# Mutating an antibody Fv against a heavy-metal-associated domain

The target was a heavy-metal-associated domain-containing protein from Eubacteriales, or possibly one domain of it. The site spanned its strands and neighbouring helices and loops.

Target sequence: MPKESAYFDVSNLTDKHDLKKIKKELDTFPGVNSVSVNPARHSVAVDFDSSGVSQTQLCSRLEKLGYQVTASRLEEHVM

Starting Fv: VH: QVQLLESGAELARPGASVKLSCKASGYTFTNYEMQWVRQRPGQGLEWIGAINPLHGTTRYSQKFKGKATLTADTSSSTASMQLSSLASEDSAVYYCARLSGDEHYWGQGTSVTVSS VL: DIQMTQSPSSLSASLGGKVTITCKANQDIKKAVAWYQHKPGKGPRLLIYYSYNRASGISSRFSGSGSGRDYSFSISNLEPEDAATYYCLQIYSSTLTFGGGTKLEIK

The two are predicted to dock like this:
Amino acid sequence: MPKESAYFDVSNLTDKHDLKKIKKELDTFPGVNSVSVNPARHSVAVDFDSSGVSQTQLCSRLEKLGYQVTASRLEEHVM
Amino acid sequence: QVQLLESGAELARPGASVKLSCKASGYTFTNYEMQWVRQRPGQGLEWIGAINPLHGTTRYSQKFKGKATLTADTSSSTASMQLSSLASEDSAVYYCARLSGDEHYWGQGTSVTVSS
Amino acid sequence: DIQMTQSPSSLSASLGGKVTITCKANQDIKKAVAWYQHKPGKGPRLLIYYSYNRASGISSRFSGSGSGRDYSFSISNLEPEDAATYYCLQIYSSTLTFGGGTKLEIK
């Protein structure tokens, strides 16, 4: 089961209200292991199991919440 | 090095369409949103829209909905903008740009001239 | 779309002087504003992002400040190469908006 990390640059992520909203929403995916949100750096990092969720689904959820994802990248981890 | 290389100048008649391209190099194309901006003669910069090559999602300025259509071809690392129903006010220089984080990159600009 | 009102539309200043340009948004944009320099025949150059952060390689003569709806950009110790048009850009909304621009002439 591949474990992966996704990193998102989110241009309108600016405060702790955004942090709470993003964490809550992304944590609802069954494959998500952890969510790290940094408003000061305008970034989100997600550790997840690719069998339960995908980078595209995570990105789309952020966009559906009204967040602008201007950059993303994926790191694959093989166990 | 990151480079955005835009297609050549276009001369078109009113009512026609043109397709502008922007070939990206020096980075992973699907990792970054591509943005489009224009400048009409004697005017300021206008944001047109953006496309995320990861999944093809687009965003448009209200002014350019129905005028501009953005696409991305990941196999050639090329973003494209089609401008439809061209009018004289669409004569401008059109830029593609990567505007994420603290490093922003711009193409050299493509001139579009619409004349009768 | 968020409106960005940039002032002044043009100004003229002396070498070694200081200028200040303002942008006002029609809503709170949480410091999500960038400032650009644009010269004819070249692509725009990022100077400031998120209200006050200088982009890499940008002289400390360029500075930015502001929060909420009101933002300022300044150039100190003006040099001949500072002659350009300057733009603010809000990056908070899903639809980005440039200010109208400020043409700076050096006398």

Binder residues carry the label VH or VL, and unlabelled residues belong to the target. Numbering is sequential along each chain, not by an antibody scheme. All structures and outcomes were computed, and none was confirmed by experiment.

## VH S100G and VL Y50R

VH S100, in CDR-H3, hydrogen-bonded to target D9 and T70. VL Y50, in CDR-L2, bonded to the S11 backbone and lay against S11 and H42. With both mutations, the Fv was predicted to be a much weaker binder. Glycine only grazed T70, and arginine engaged H42 but lost S11. Either loss could have contributed, and the starting design was kept.

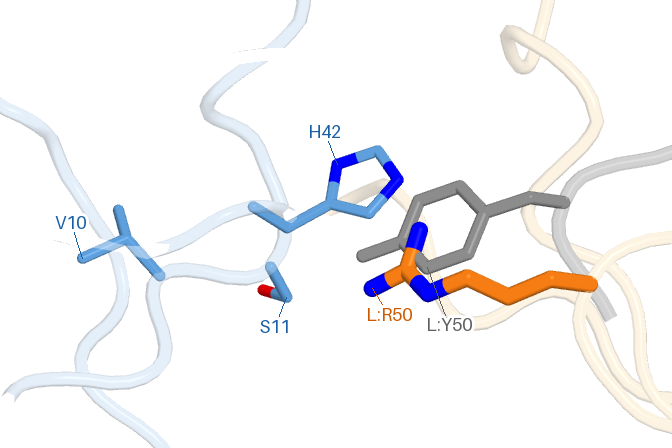
VL Y50R near V10, S11 and H42, with the old side chain gray, the new one orange and target residues blue. Here and below, any dashes link polar atoms that lie close in one sampled model; the text counts only contacts that most of the models share.

## VH Y32F and VL S94L

VH Y32, in CDR-H1, rested on A71, while VL S94, in CDR-L3, scarcely reached Q68. Predicted binding went up, and both mutations were carried forward. Phenylalanine preserved the A71 contact, and leucine settled against G66 and Q68, plausibly burying surface that serine had left exposed.

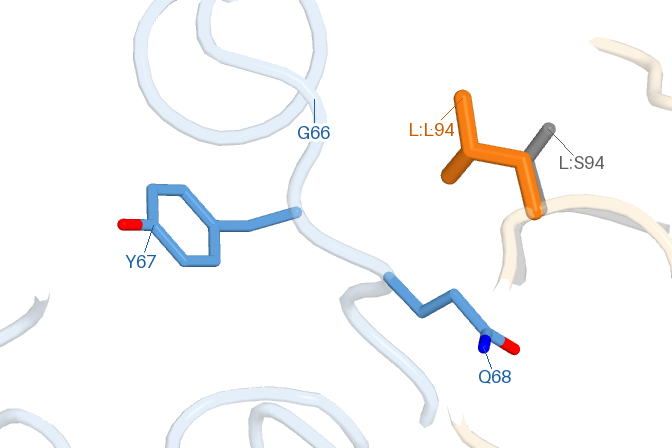
VL S94L near G66, Y67 and Q68.

## VH S100G and VL I91V/L94Y

VH S100 bonded to D9 and T70, the VL I91 backbone now bonded to Q68, and VL L94 covered G66 and Q68. These mutations greatly reduced predicted binding and were dropped. Valine kept the backbone bond, but glycine lost contact and tyrosine only brushed Q68, suggesting two weakened anchors.

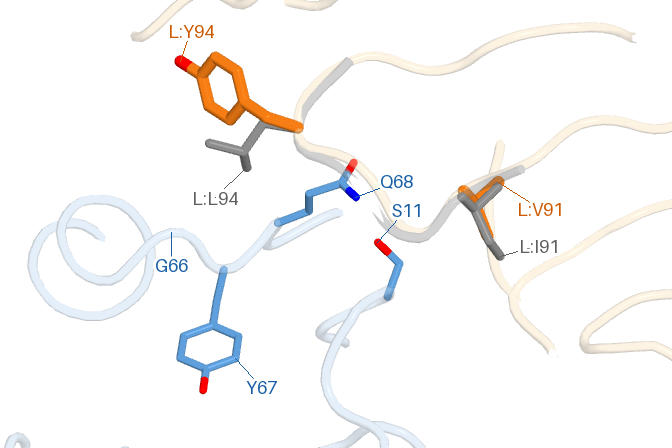
VL I91V/L94Y near S11, G66, Y67 and Q68.

## VH S100D and VL I91L

VH S100 linked D9 and T70, and VL I91 met Q68 through its backbone. Against the best design so far, this mutant lost heavily on predicted affinity. It could not be placed reliably, although repulsion between the new aspartate and D9 was a plausible cause.

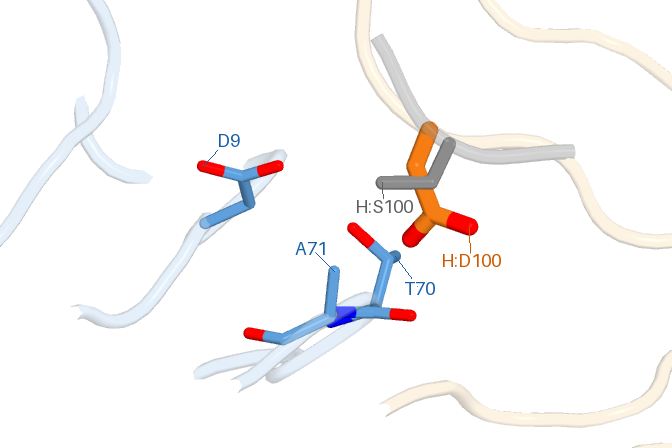
VH S100D laid onto the earlier design's pose, near D9, T70 and A71.

## VH L54N/S100D and VL Y50L

VH L54, in CDR-H2, touched Q55 and C59, VH S100 held D9 and T70, and VL Y50 contacted S11 and H42. The mutant was expected to associate far less readily and was discarded. No dependable arrangement emerged, so the contacts offered no explanation, though aspartate near D9 was again suspect.

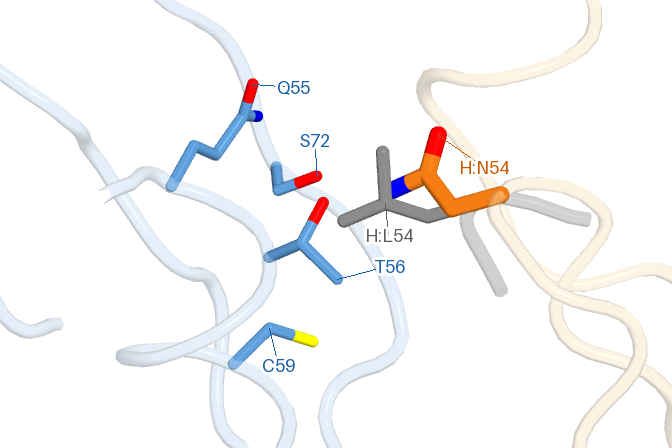
VH L54N laid onto the earlier design's pose, near Q55, T56, C59 and S72.

## VH E33K/H55N

VH E33 paired backbone to backbone with T70, while VH H55 lay on T56 and C59 and bonded to E63. The swaps gave a much weaker predicted binder and were rejected. Lysine kept the pairing and formed a salt bridge with E63, and asparagine bonded to S60 and E63. However, the histidine's packing vanished and VH R59 released Q68, losses that may have outweighed the new polar contacts.

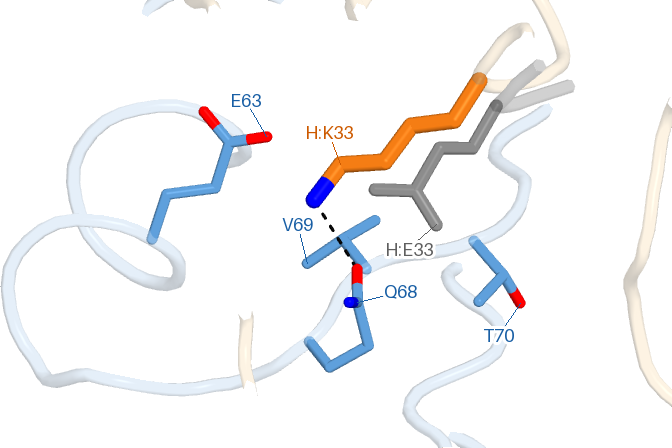
VH E33K near E63, Q68, V69 and T70.

## VH N52E/L54T

VH N52 hydrogen-bonded to E63, and VH L54 leaned on Q55 and C59. Predicted binding fell far below that of the best design so far, and the geometry was uncertain. Glutamate may have repelled E63, while threonine offered less nonpolar surface to the helix.

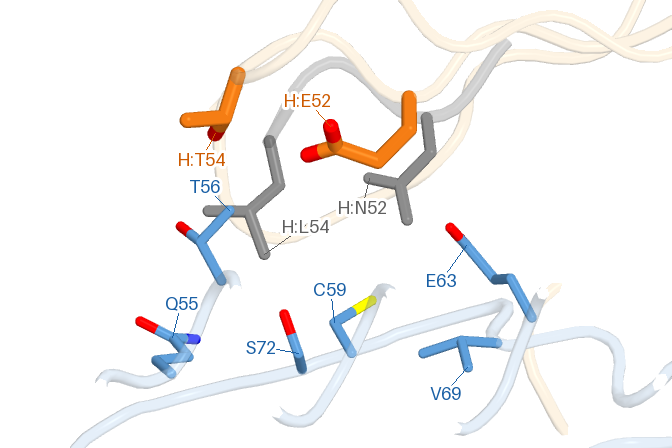
VH N52E/L54T laid onto the earlier design's pose, near Q55, C59, E63 and V69.

## VH F32P/H55Y

VH F32 contacted A71, and VH H55 contacted T56, C59 and E63. This pair sharply reduced predicted binding and was dropped. No trustworthy complex resulted, but proline might have distorted CDR-H1 between two residues that paired with the target's backbone.

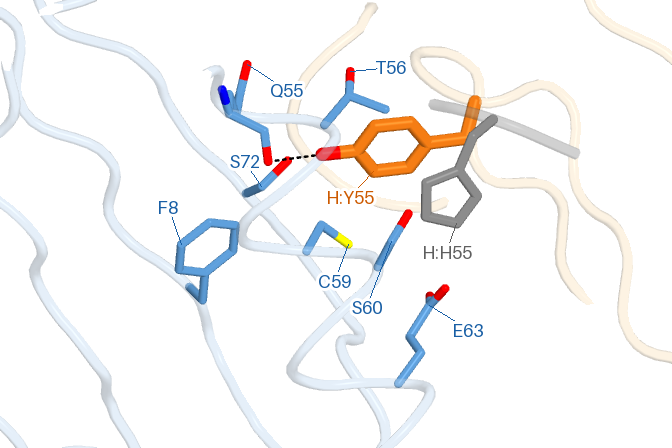
VH H55Y near Q55, T56, C59 and E63.

## VH E33Q/N52F and VL Y92Q

VH E33 paired with T70, VH N52 bonded to E63, and VL Y92 touched T14 while its backbone bonded to N12. The mutant won on predicted affinity and became the best design so far.

Phenylalanine nestled against C59, V69 and A71. Both glutamines kept their backbone bonds, VH Q33 added a bond to Q68, and VL K30 gained a salt bridge with D18. Covering a hydrophobic patch and removing a negative charge near E63 may both have helped.

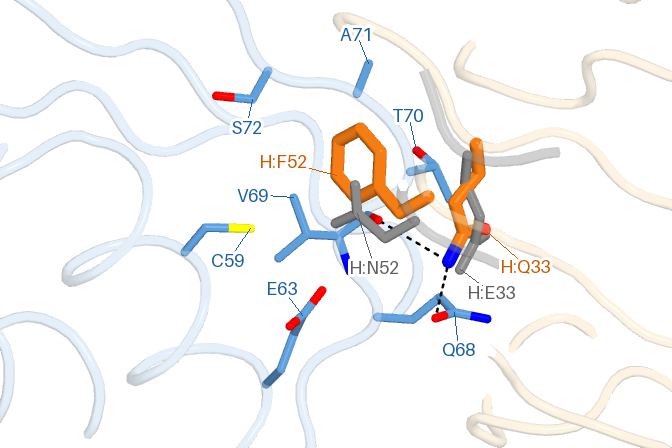
VH E33Q/N52F near C59, E63, Q68, V69, T70 and A71.

## VH H55T and VL I29V

VH H55 contacted T56, C59 and E63, whereas VL I29, in CDR-L1, had no lasting partner. The mutant was predicted to associate about as readily as the best design so far and was not adopted. Threonine retained C59 and E63, and valine remained unengaged. New contacts between VH T57 and E63 perhaps offset those lost with T56, R73 and D18.

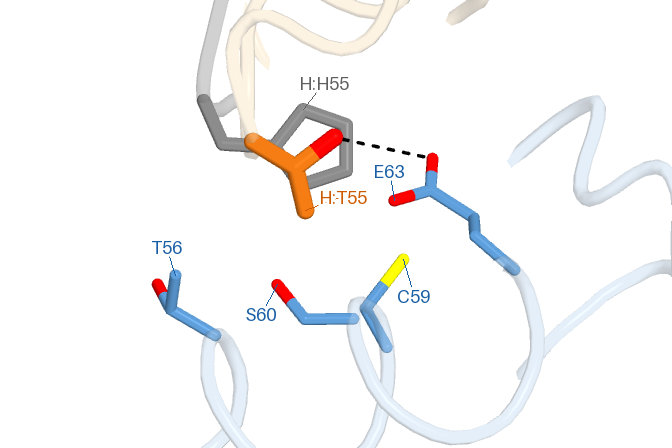
VH H55T near T56, C59, S60 and E63.

## VH F32R/S100N

VH F32 rested on A71, and VH S100 bonded to D9 and T70. Swapping both left a much weaker predicted binder, which was set aside. Arginine still touched A71, and asparagine kept both bonds, so the contacts explained little. Partly burying the arginine's charge may have been costly.

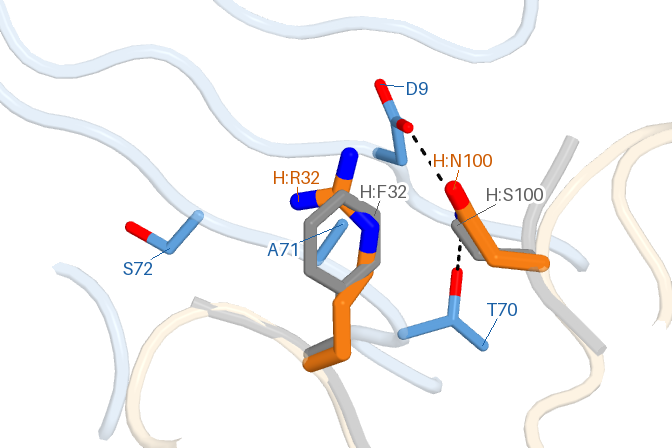
VH F32R/S100N near D9, T70, A71 and S72.

## VH F32M and VL K30M/L94F

VH F32 touched A71, VL K30 formed salt bridges with D15 and D18, and VL L94 covered G66 through Q68. Predicted binding went down, and the mutant was dropped. VH M32 kept A71, but VL M30 met only T14. VL F94 reached E63 yet lost a backbone bond to Q68. The added packing probably could not replace the lost polar interactions.

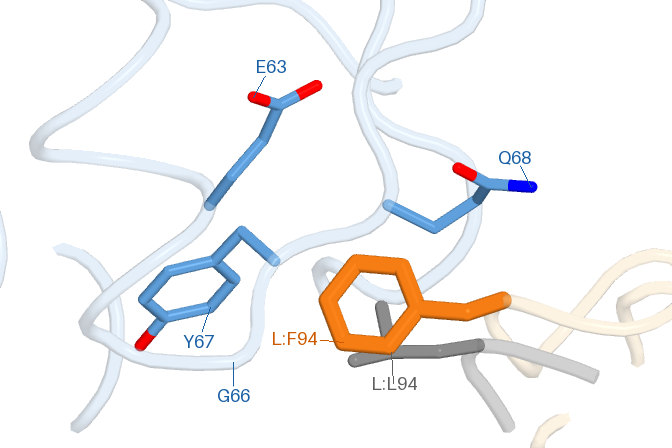
VL L94F near E63, G66, Y67 and Q68.

## VH H55F/S100N

VH H55 lay along T56, C59 and E63, and VH S100 bridged D9 and T70. These mutations boosted predicted binding and were carried forward.

Phenylalanine spread across Q55, T56, C59 and S72, while VH L54 lost its helix contacts and VH R59 gained a salt bridge with E63. Asparagine kept the serine's bonds and added packing against D9. Neither mutation was tested alone, but the result suggested that VH F32R had driven the earlier loss alongside VH S100N.

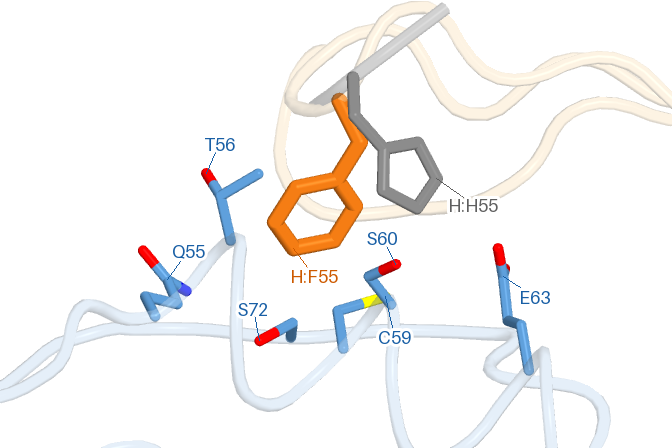
VH H55F near Q55, T56, C59, E63 and S72.

## VH N31Q/F52Y/T57S

VH N31 contacted S72 and R73, VH F52 covered V69 through S72, and VH T57 hardly reached E63. Against the best design so far, the mutant lost on predicted affinity. Glutamine and serine changed few contacts, while tyrosine bonded to S72 and VH F55 withdrew from it. The added hydroxyl may have disturbed the neighbouring ring.

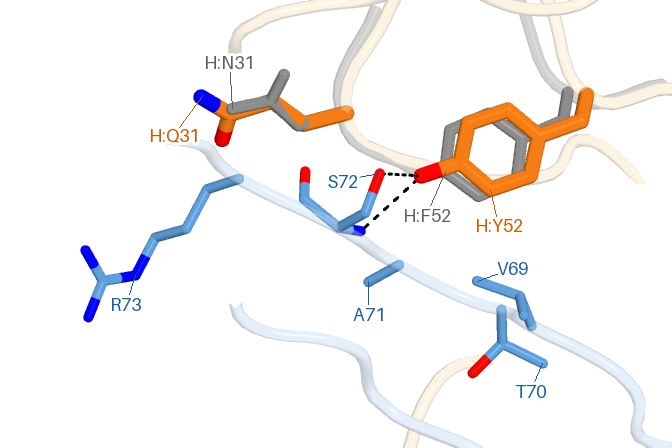
VH N31Q/F52Y near V69, T70, A71, S72 and R73.

## VH Q33Y/N100H

VH Q33 paired with the T70 backbone, and VH N100 bonded to D9 and T70. The mutant was expected to associate far less readily and was rejected. Histidine kept D9, but both positions lost their bonds to T70, and the VL K30 salt bridges disappeared. The bulkier rings may have shifted the whole Fv.

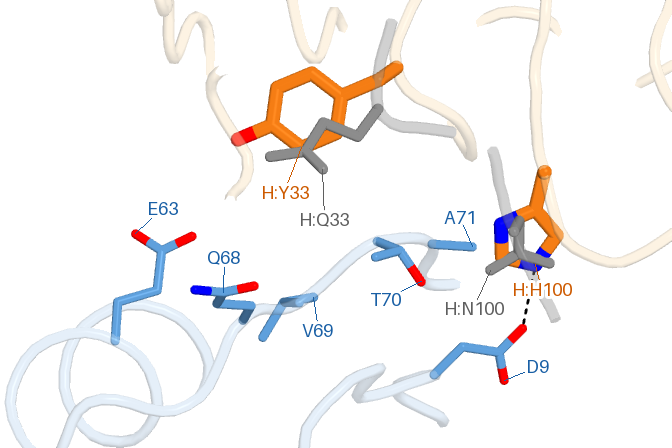
VH Q33Y/N100H near D9, Q68, T70 and A71.

## VH F52L and VL K30W

VH F52 spanned V69 through S72, and VL K30 paired with D15 and D18. Predicted binding declined, and neither mutation was kept. Leucine reached only V69, and tryptophan lay against K16. Reduced strand coverage and lost charge pairing were both likely costs.

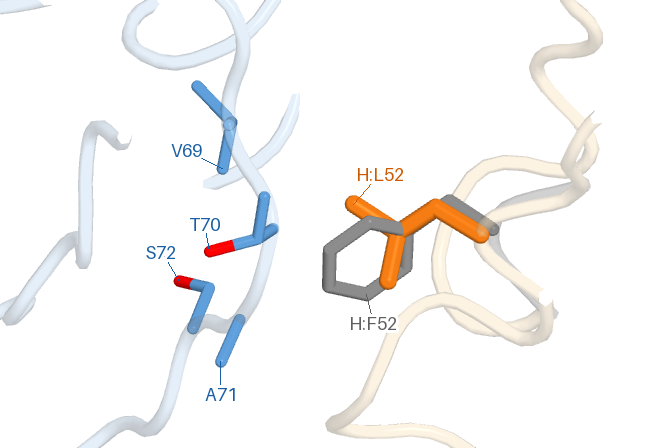
VH F52L near V69, T70, A71 and S72.

## VH N31I/F55L and VL L94H

VH N31 touched S72 and R73, VH F55 joined the helix to S72, and VL L94 covered G66 through Q68. The mutations greatly reduced predicted binding and were dropped. Isoleucine lost R73, leucine kept only T56 and C59, and histidine merely skimmed N12 and G66. These scattered losses probably added up.

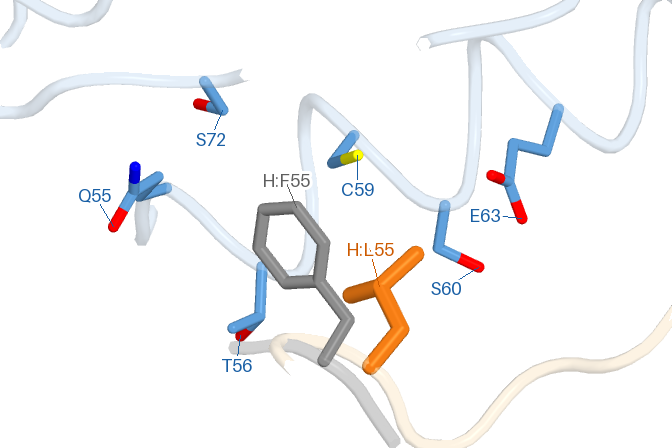
VH F55L near Q55, T56, C59 and S72.

## VH Y32F/E33Q/N52F/H55F/S100N and VL Y92Q/S94L

The best design overall carried these mutations. It was predicted to bind far better than the starting Fv, with a confidently modelled interface.

Final Fv: VH: QVQLLESGAELARPGASVKLSCKASGYTFTNFQMQWVRQRPGQGLEWIGAIFPLFGTTRYSQKFKGKATLTADTSSSTASMQLSSLASEDSAVYYCARLNGDEHYWGQGTSVTVSS VL: DIQMTQSPSSLSASLGGKVTITCKANQDIKKAVAWYQHKPGKGPRLLIYYSYNRASGISSRFSGSGSGRDYSFSISNLEPEDAATYYCLQIQSLTLTFGGGTKLEIK

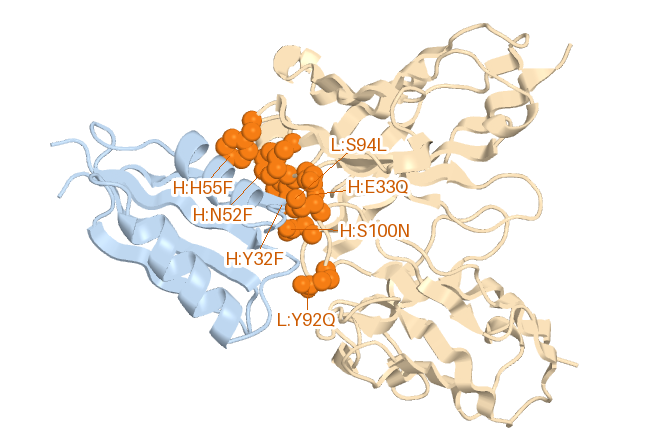
The final complex, with the target pale blue, the binder pale orange and side chains that differ from the start as orange spheres.

The predictions favored backbone pairing of VH N31 and VH Q33 with target S72 and T70, surrounded by nonpolar packing. That packing came from VH F32 on A71, VH F52 along V69 through S72, VH F55 on the helix around C59, and VL L94 over G66 through Q68. The polar sites suited a compact, neutral hydrogen-bonding residue at VH 100 for D9 and T70, tyrosine at VL 50 for S11, and positive charges at VL 30 for D15 and D18 and at VH 59 for E63.

The predictions disfavored mutants with acids facing D9 or E63, glycine at VH 100, proline or arginine at VH 32, bulky rings at VH 33 and VH 100, or rings in place of VL L94. Because every mutant combined mutations, each of these preferences remained an inference.